# Tuning a nanobody against a RelE/StbE family toxin

The target was an mRNA interferase toxin of the RelE/StbE family, from a type II toxin-antitoxin system in Nitrososphaerota, and the binder was a 125-residue nanobody. All structures and outcomes here are model predictions, not laboratory measurements.

Target sequence, possibly one domain of the protein: MEKYRIQVARRFEKDFRTLDWEMKRRADSIIRRLEAEPFIGKPLRGELKGKRSLRIGNYRIIYVIDEKNRIITLLTIRPRRTAYR

Starting nanobody: QVQLVESGGGLVQAGGSLRLACIASGRTSGVTAMAWFRQAPGKEREFVAAIPWLLGAPYYGESVKGRFTISRDNAKNTVYLQMNRLKPEDTAVYFCAALTEGASVKTASLEGVFWGQGTQVTVSS

Co-folded model of the target and the binder:
Amino acid sequence: MEKYRIQVARRFEKDFRTLDWEMKRRADSIIRRLEAEPFIGKPLRGELKGKRSLRIGNYRIIYVIDEKNRIITLLTIRPRRTAYR
Amino acid sequence: QVQLVESGGGLVQAGGSLRLACIASGRTSGVTAMAWFRQAPGKEREFVAAIPWLLGAPYYGESVKGRFTISRDNAKNTVYLQMNRLKPEDTAVYFCAALTEGASVKTASLEGVFWGQGTQVTVSS
């Protein structure tokens, strides 16, 4: 078994419910990729060190990886902040 | 290419229940959601329900909301449609569908949809 298991934090669950259907479907598809490719998100720094960010259109998913237990925890999905672009 | 096999259709009296199943096999990369559609004779294919590939959060057509439930077993690559309080107007061929990024149930765009062969559901009065 090489796939990681997905766990969903309460904040992520709330955020996900607010998405429209097409964004829900798109986010679900990207999350499915994480099961096989957990490291495709960008590592974050500073106060978010140890977390990763994965972009989906105007949103990003923040998540953490537990490599030892092969678990990914989805923390939040929120609008991507754009500065200058 | 993804292959879809439906089962569970049949004849049932009004007020009864049926559970349809759809097993997906073959290449499922690119599939973003599973769905059910139905088509009664002489009518256009009608959206019934859809569910994202991995997480819950189903979406239902108005005519079935509250009576039908779509669910998924990821380990078996199987999607289910639990149909309760069936009515004669639910009589149709029910099609399992695998939706890719190009498909949209909102705009009735059916490009990027892979279809099963369908299973007949007949509801007698």

Numbering runs sequentially along each chain, not by an antibody scheme.

The starting design sat against a largely helical face of the toxin. CDR1 reached the target's Arg25, Ser29 and Arg32, while CDR3 hydrogen-bonded to Glu22 and Arg25. CDR2 lay across the target's Trp21 and pointed the backbone of binder residues 53 to 55 at its Asp28. Each mutant was built on, and compared with, the best design so far: the current lead.

## 1. Tyr59Phe

Tyr59Phe was predicted to bind better and became the current lead. This CDR2 ring rested against the target's Trp21 with or without its hydroxyl. Elsewhere, the binder's Leu54 lost touch with the toxin's Glu35. Neither observation explains the gain.

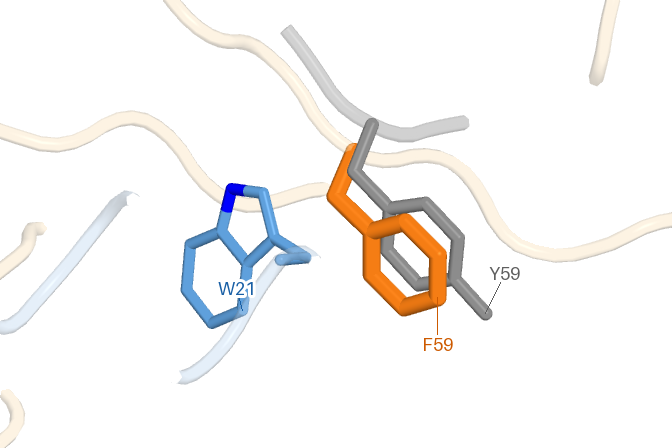
Tyr59Phe beside the target's Trp21, with the old side chain in gray, the new one in orange and target residues in blue. Each close-up shows one of several predicted models, with close polar atoms joined by dashes; a bond that most other predictions lack is treated as absent in the text.

## 2. Ser29Asp/Leu54Tyr/Phe59Tyr

The predicted effect of Ser29Asp/Leu54Tyr/Phe59Tyr was negative. In CDR2, Tyr54 kept leucine's contacts with the target's Asp28, Ile31 and Arg32, reached Ile6 and hydrogen-bonded to Glu35. Binder position 29 had no lasting contact either way, and Tyr59 stayed against the toxin's Trp21. However, the binder's Ala57 lost a backbone hydrogen bond to Trp21 that the current lead made, so the loop may have shifted.

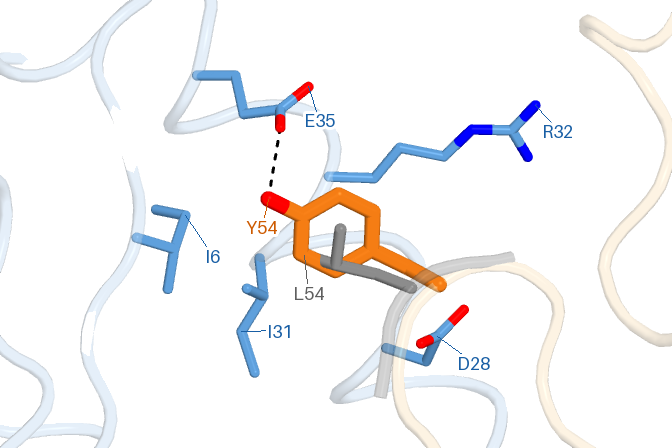
Leu54Tyr with the target's Ile6, Asp28, Ile31, Arg32 and Glu35.

## 3. Val31Thr/Leu54Ile/Pro58Val

Val31Thr/Leu54Ile/Pro58Val left predicted binding essentially unchanged, and the current lead stayed. In CDR1, Thr31 formed a backbone hydrogen bond to the target's Arg32, which valine had only grazed, and the binder's Thr28 also bonded to that arginine. Ile54 added contact with the toxin's Ile6, while Val58 gave up proline's faint touch on Trp21. The extra contacts brought no net benefit.

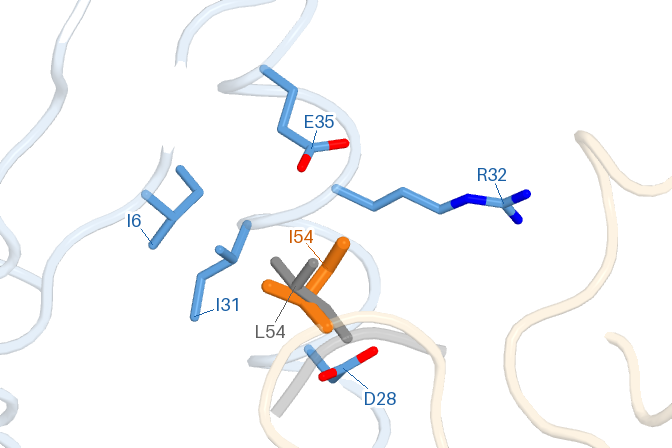
Leu54Ile among the target's Ile6, Asp28, Ile31, Arg32 and Glu35.

## 4. Leu55Phe

With Leu55Phe, the nanobody was less likely to bind, by the model. This CDR2 leucine had leaned on the target's Phe16 while its backbone bonded to Asp28. The mutant could not be placed reliably, so perhaps the loop, as it then stood, could not seat a rigid ring.

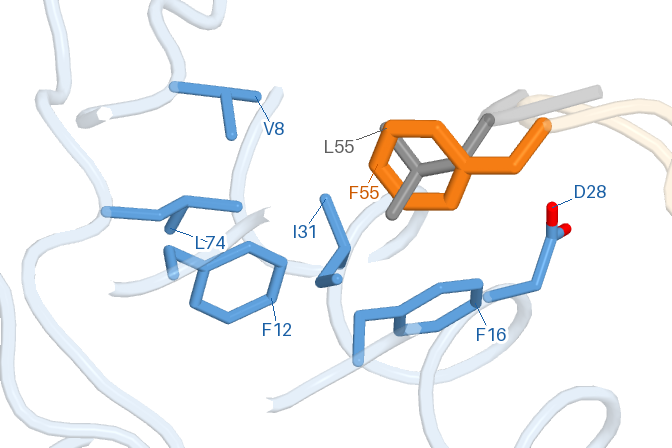
Leu55Phe near the target's Val8, Phe12, Phe16, Asp28 and Ile31.

## 5. Val31Thr/Leu55Phe

Val31Thr/Leu55Phe was predicted to bind far worse. Again no dependable pose emerged to show what became of Leu55's hold on the target's Phe16 and Asp28, or Val31's light contact with Arg32. Thr31 had been tolerated in mutant 3, but it did not rescue the phenylalanine.

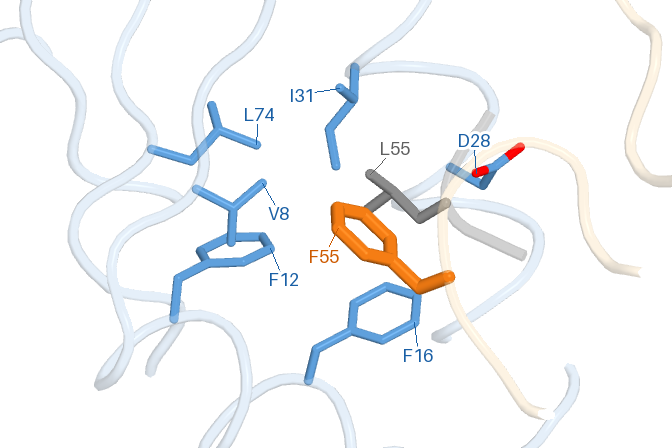
Leu55Phe with the target's Val8, Phe12, Phe16, Asp28 and Ile31.

## 6. Thr32Tyr/Ala33Ile

Thr32Tyr/Ala33Ile had a strongly negative predicted effect. In CDR1, Thr32 had hydrogen-bonded to the target's Arg25, and Ala33 had nestled against Trp21 and Arg25. Larger side chains may have crowded this close approach, although the mutant's position was too uncertain to confirm it.

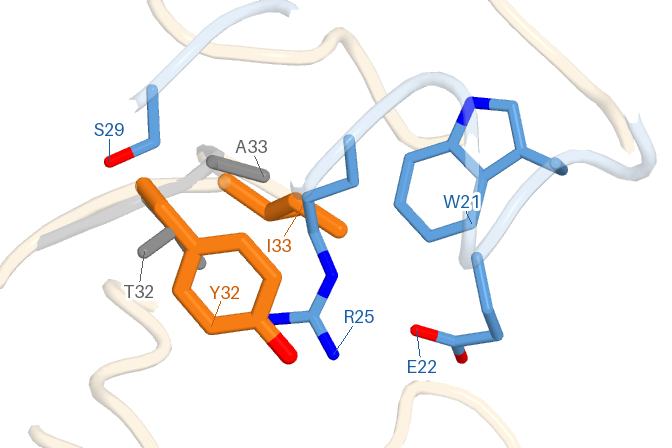
Thr32Tyr/Ala33Ile laid onto the earlier design's pose, beside the target's Trp21, Glu22, Arg25 and Ser29.

## 7. Ala57Val/Glu101Trp/Val105Ile

By the model, Ala57Val/Glu101Trp/Val105Ile was less likely to bind. In CDR3, Trp101 met the target's Arg26 and Ser29, where glutamate had only brushed Arg25, and Ile105 kept valine's contact with Trp21. In CDR2, Val57 still touched the toxin's Phe16 and Lys24 but lacked alanine's backbone hydrogen bond to Trp21. That loss may have outweighed the added surface, though the mutations were not tested separately.

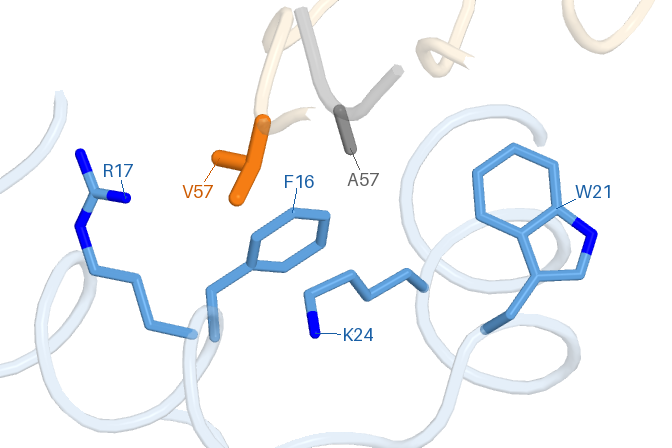
Ala57Val with the target's Phe16, Arg17, Trp21 and Lys24.

## 8. Arg27Met/Ala57Lys/Leu99Phe

The model made Arg27Met/Ala57Lys/Leu99Phe much less likely to bind, and left its placement unresolved. Removing CDR1's Arg27 took a positive charge away from the target's Arg32, but Lys57 put a new one where alanine had touched the toxin's Lys24. Phe99 added bulk in CDR3, where leucine had skimmed the target's Trp21 and Arg25. Repulsion and crowding are both plausible causes.

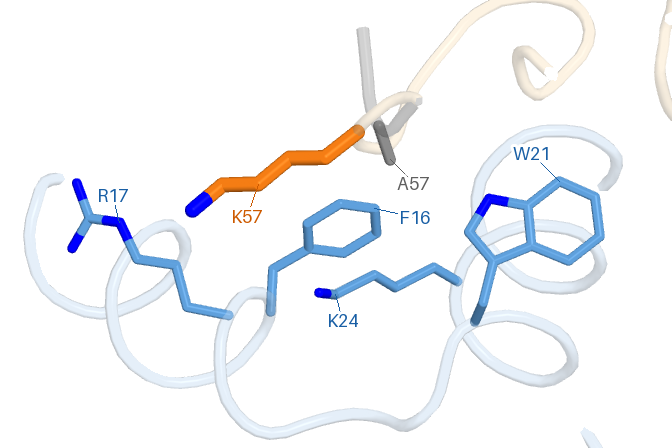
Ala57Lys laid onto the earlier design's pose, near the target's Phe16, Arg17, Trp21 and Lys24.

## 9. Gly30Ser/Pro52Thr/Leu55Phe

Gly30Ser/Pro52Thr/Leu55Phe was predicted to bind far better and took over as the current lead. In CDR2, Thr52 preserved proline's contacts with the target's Trp21 and Asp28, reached Arg25, and gave Asp28 a hydrogen bond, which proline cannot donate. Phe55 now settled among the toxin's Val8, Phe12, Phe16 and Ile31. Ser30 in CDR1 made no stable contact, though nearby Thr28 gained a backbone bond to the target's Arg32.

Since Leu55Phe alone had been unfavorable, the gain apparently depended on Thr52, Ser30 or both. The new bond to Asp28 makes threonine the likelier contributor.

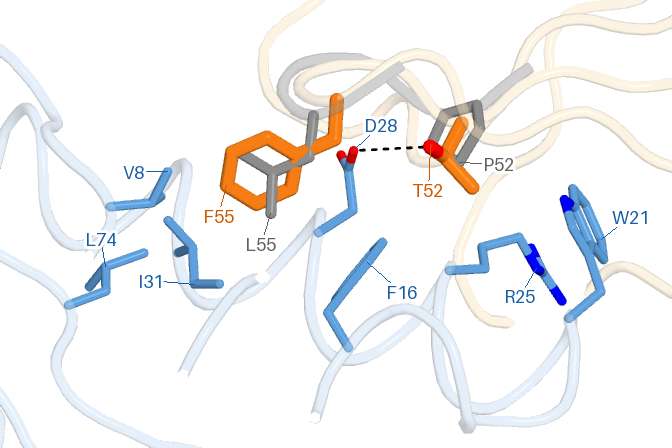
Leu55Phe and Pro52Thr with the target's Val8, Phe16, Trp21, Arg25, Asp28 and Ile31.

## 10. Phe55Ser

For Phe55Ser, the predicted effect was large and negative. Serine still touched the target's Phe16 and added a hydrogen bond to Asp28, but it no longer reached Val8, Phe12 or Ile31. A small polar side chain probably left this hydrophobic patch too poorly covered for an extra bond to compensate.

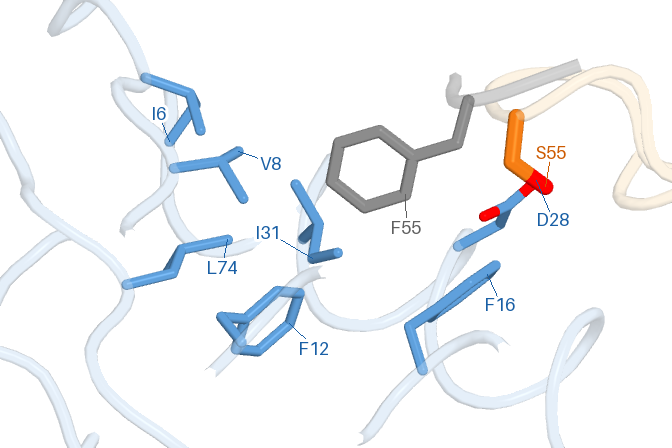
Phe55Ser near the target's Val8, Phe12, Phe16, Asp28 and Ile31.

## 11. Trp53Asp

Trp53Asp was about as likely to bind as the current lead, by the model, and was not kept. Like tryptophan, this CDR2 aspartate lay against the target's Arg32 and bonded to Asp28 through its backbone. It gained a salt bridge with Arg32 but brought negative charge close to Asp28, and the binder's Thr28 lost its backbone bond to Arg32. These effects may have cancelled.

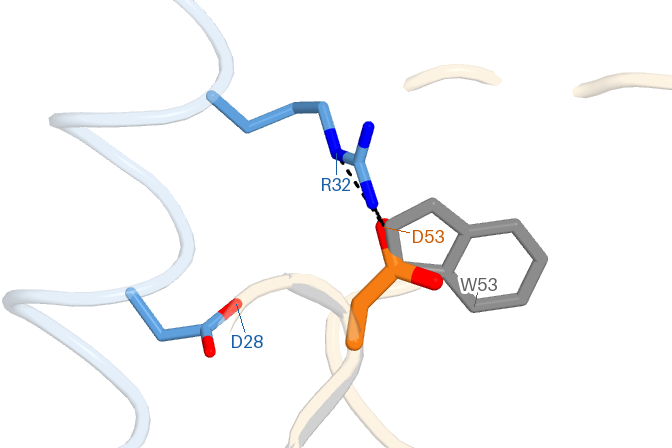
Trp53Asp with the target's Asp28 and Arg32.

## 12. Thr32Lys

Thr32Lys was predicted to bind worse. Lysine hydrogen-bonded to the target's Ser29 but gave up threonine's packing and hydrogen bond with Arg25. The binder's Thr100 also lost its backbone bond to that arginine. A long, positive side chain seems a poor neighbor for a residue that both CDR1 and CDR3 grip.

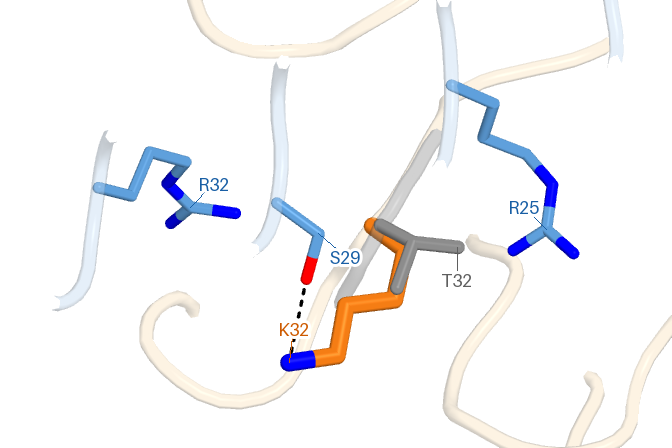
Thr32Lys with the target's Arg25, Ser29 and Arg32.

## 13. Thr52Val/Phe55Ala/Ala57Arg

The predicted effect of Thr52Val/Phe55Ala/Ala57Arg was sharply negative, and the model found no convincing arrangement for the complex. Val52 lacked the hydroxyl for bonding to the target's Asp28, Ala55 offered little to the patch around Phe16, and Arg57 introduced bulk and charge where alanine's backbone had bonded to Trp21. Any of these could have contributed.

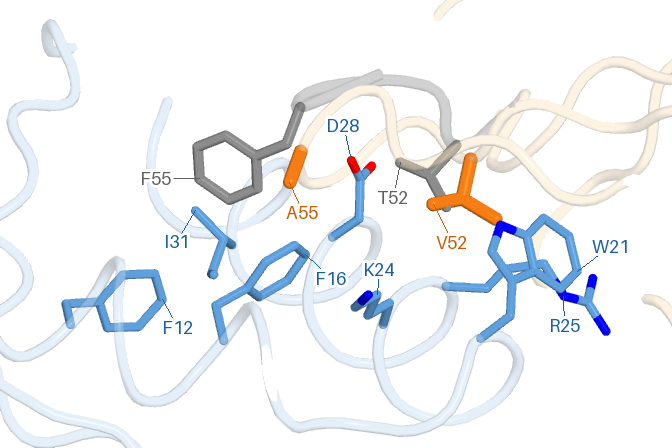
Phe55Ala and Thr52Val laid onto the earlier design's pose, with the target's Phe12, Phe16, Trp21, Arg25 and Asp28.

## 14. Phe55Leu/Phe59Tyr

Phe55Leu/Phe59Tyr had a positive predicted effect and became the current lead. Both mutations restored starting residues. Leu55 retained the contact with the target's Phe16 and the backbone bond to Asp28, while giving up Val8, Phe12 and Ile31. Tyr59 lay against the toxin's Trp21, as phenylalanine had. The contacts do not account for the improvement, but the aromatic ring at 55 was evidently dispensable.

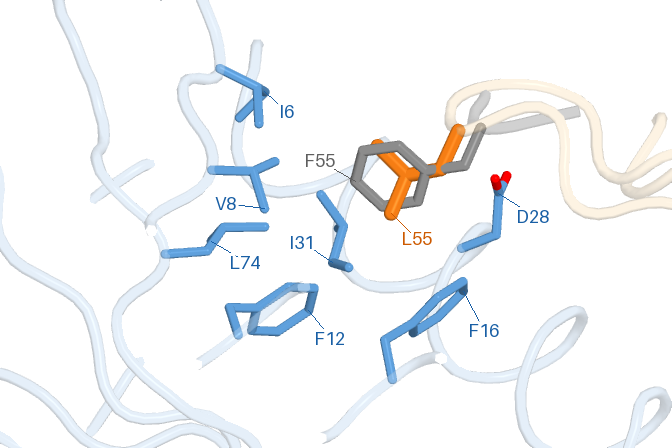
Phe55Leu with the target's Val8, Phe12, Phe16, Asp28 and Ile31.

## 15. Ser29Ala/Thr32Ile/Thr52Glu

Ser29Ala/Thr32Ile/Thr52Glu was far less likely to bind, by the model, and gave no trustworthy pose. The binder's Ser29 had only marginal contact with the target's Arg32, but the threonines had hydrogen-bonded to Arg25 and Asp28. Ile32 had no hydroxyl to offer Arg25, and Glu52 would probably have repelled Asp28.

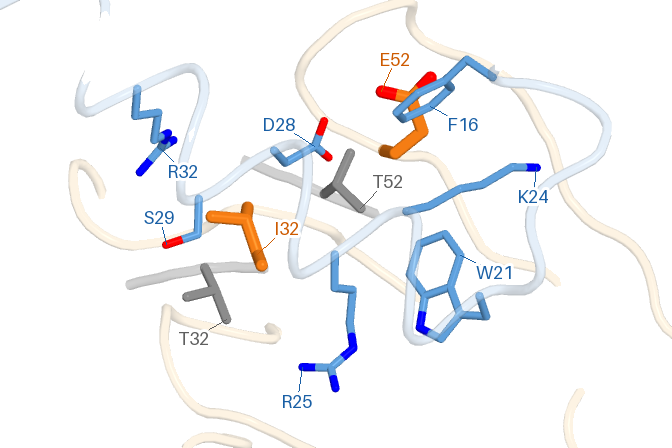
Thr52Glu and Thr32Ile with the target's Trp21, Arg25, Asp28 and Ser29.

## 16. Thr52Pro/Ala108Gly/Leu110Phe

With Thr52Pro/Ala108Gly/Leu110Phe, the nanobody was predicted to bind much worse. Proline still touched the target's Trp21 and Asp28 but lost the hydrogen bond to Asp28 and the contact with Arg25. The binder's Ala57 also lost its backbone bond to Trp21. CDR3 positions 108 and 110 had no consistent target contact before or after, which points toward position 52, although an indirect effect on CDR3's shape remains possible.

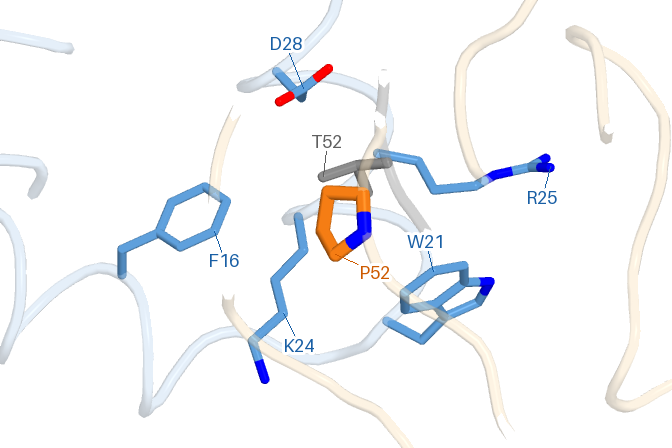
Thr52Pro with the target's Phe16, Trp21, Lys24, Arg25 and Asp28.

## The final design

The best design overall was mutant 14: QVQLVESGGGLVQAGGSLRLACIASGRTSSVTAMAWFRQAPGKEREFVAAITWLLGAPYYGESVKGRFTISRDNAKNTVYLQMNRLKPEDTAVYFCAALTEGASVKTASLEGVFWGQGTQVTVSS

It differed from the start only by Gly30Ser/Pro52Thr, yet was predicted to bind far better, with a confidently modelled interface. That interface also included a salt bridge from CDR3's Lys106 to the target's Asp20.

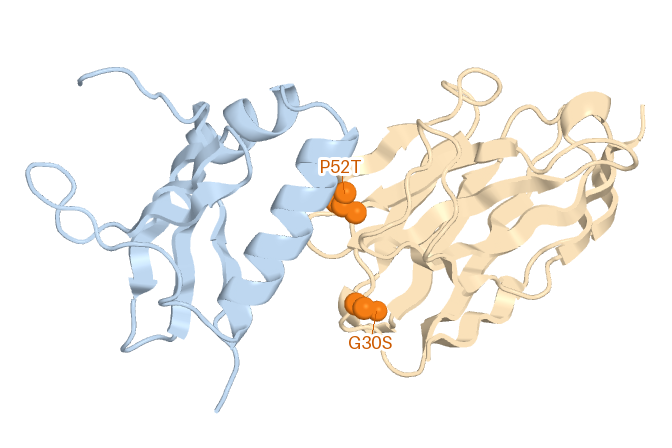
The whole final complex, with the target in pale blue, the binder in pale orange and the side chains that differ from the start as orange spheres.

## What this target wants from a binder

The predictions favor an interface built around the toxin's Trp21, Arg25 and Asp28. At binder position 52 they favor threonine, whose hydroxyl can join the backbone of residues 53 to 55 in bonding to Asp28, though it was never tested alone. They also favor a compact, polar Thr32 against the target's Arg25, and small alanines at binder positions 33 and 57 beside Trp21.

Binder position 55 appears to need a sizeable hydrophobic side chain against the target's Phe16. Leucine served both before and after Gly30Ser/Pro52Thr, whereas phenylalanine suited only the later setting. At 59, either tyrosine or phenylalanine could cover Trp21. Position 53 tolerated aspartate, and 54 accepted isoleucine alongside other changes.

The predictions argue against lysine at 32 and serine at 55. Less directly, they warn against bulk at 32, 33 or 57, positive charge at 57, and proline, valine or glutamate at 52. Above all, they favor preserving the hydrogen bonds to the target's Trp21, Arg25 and Asp28 over simply touching more of its surface.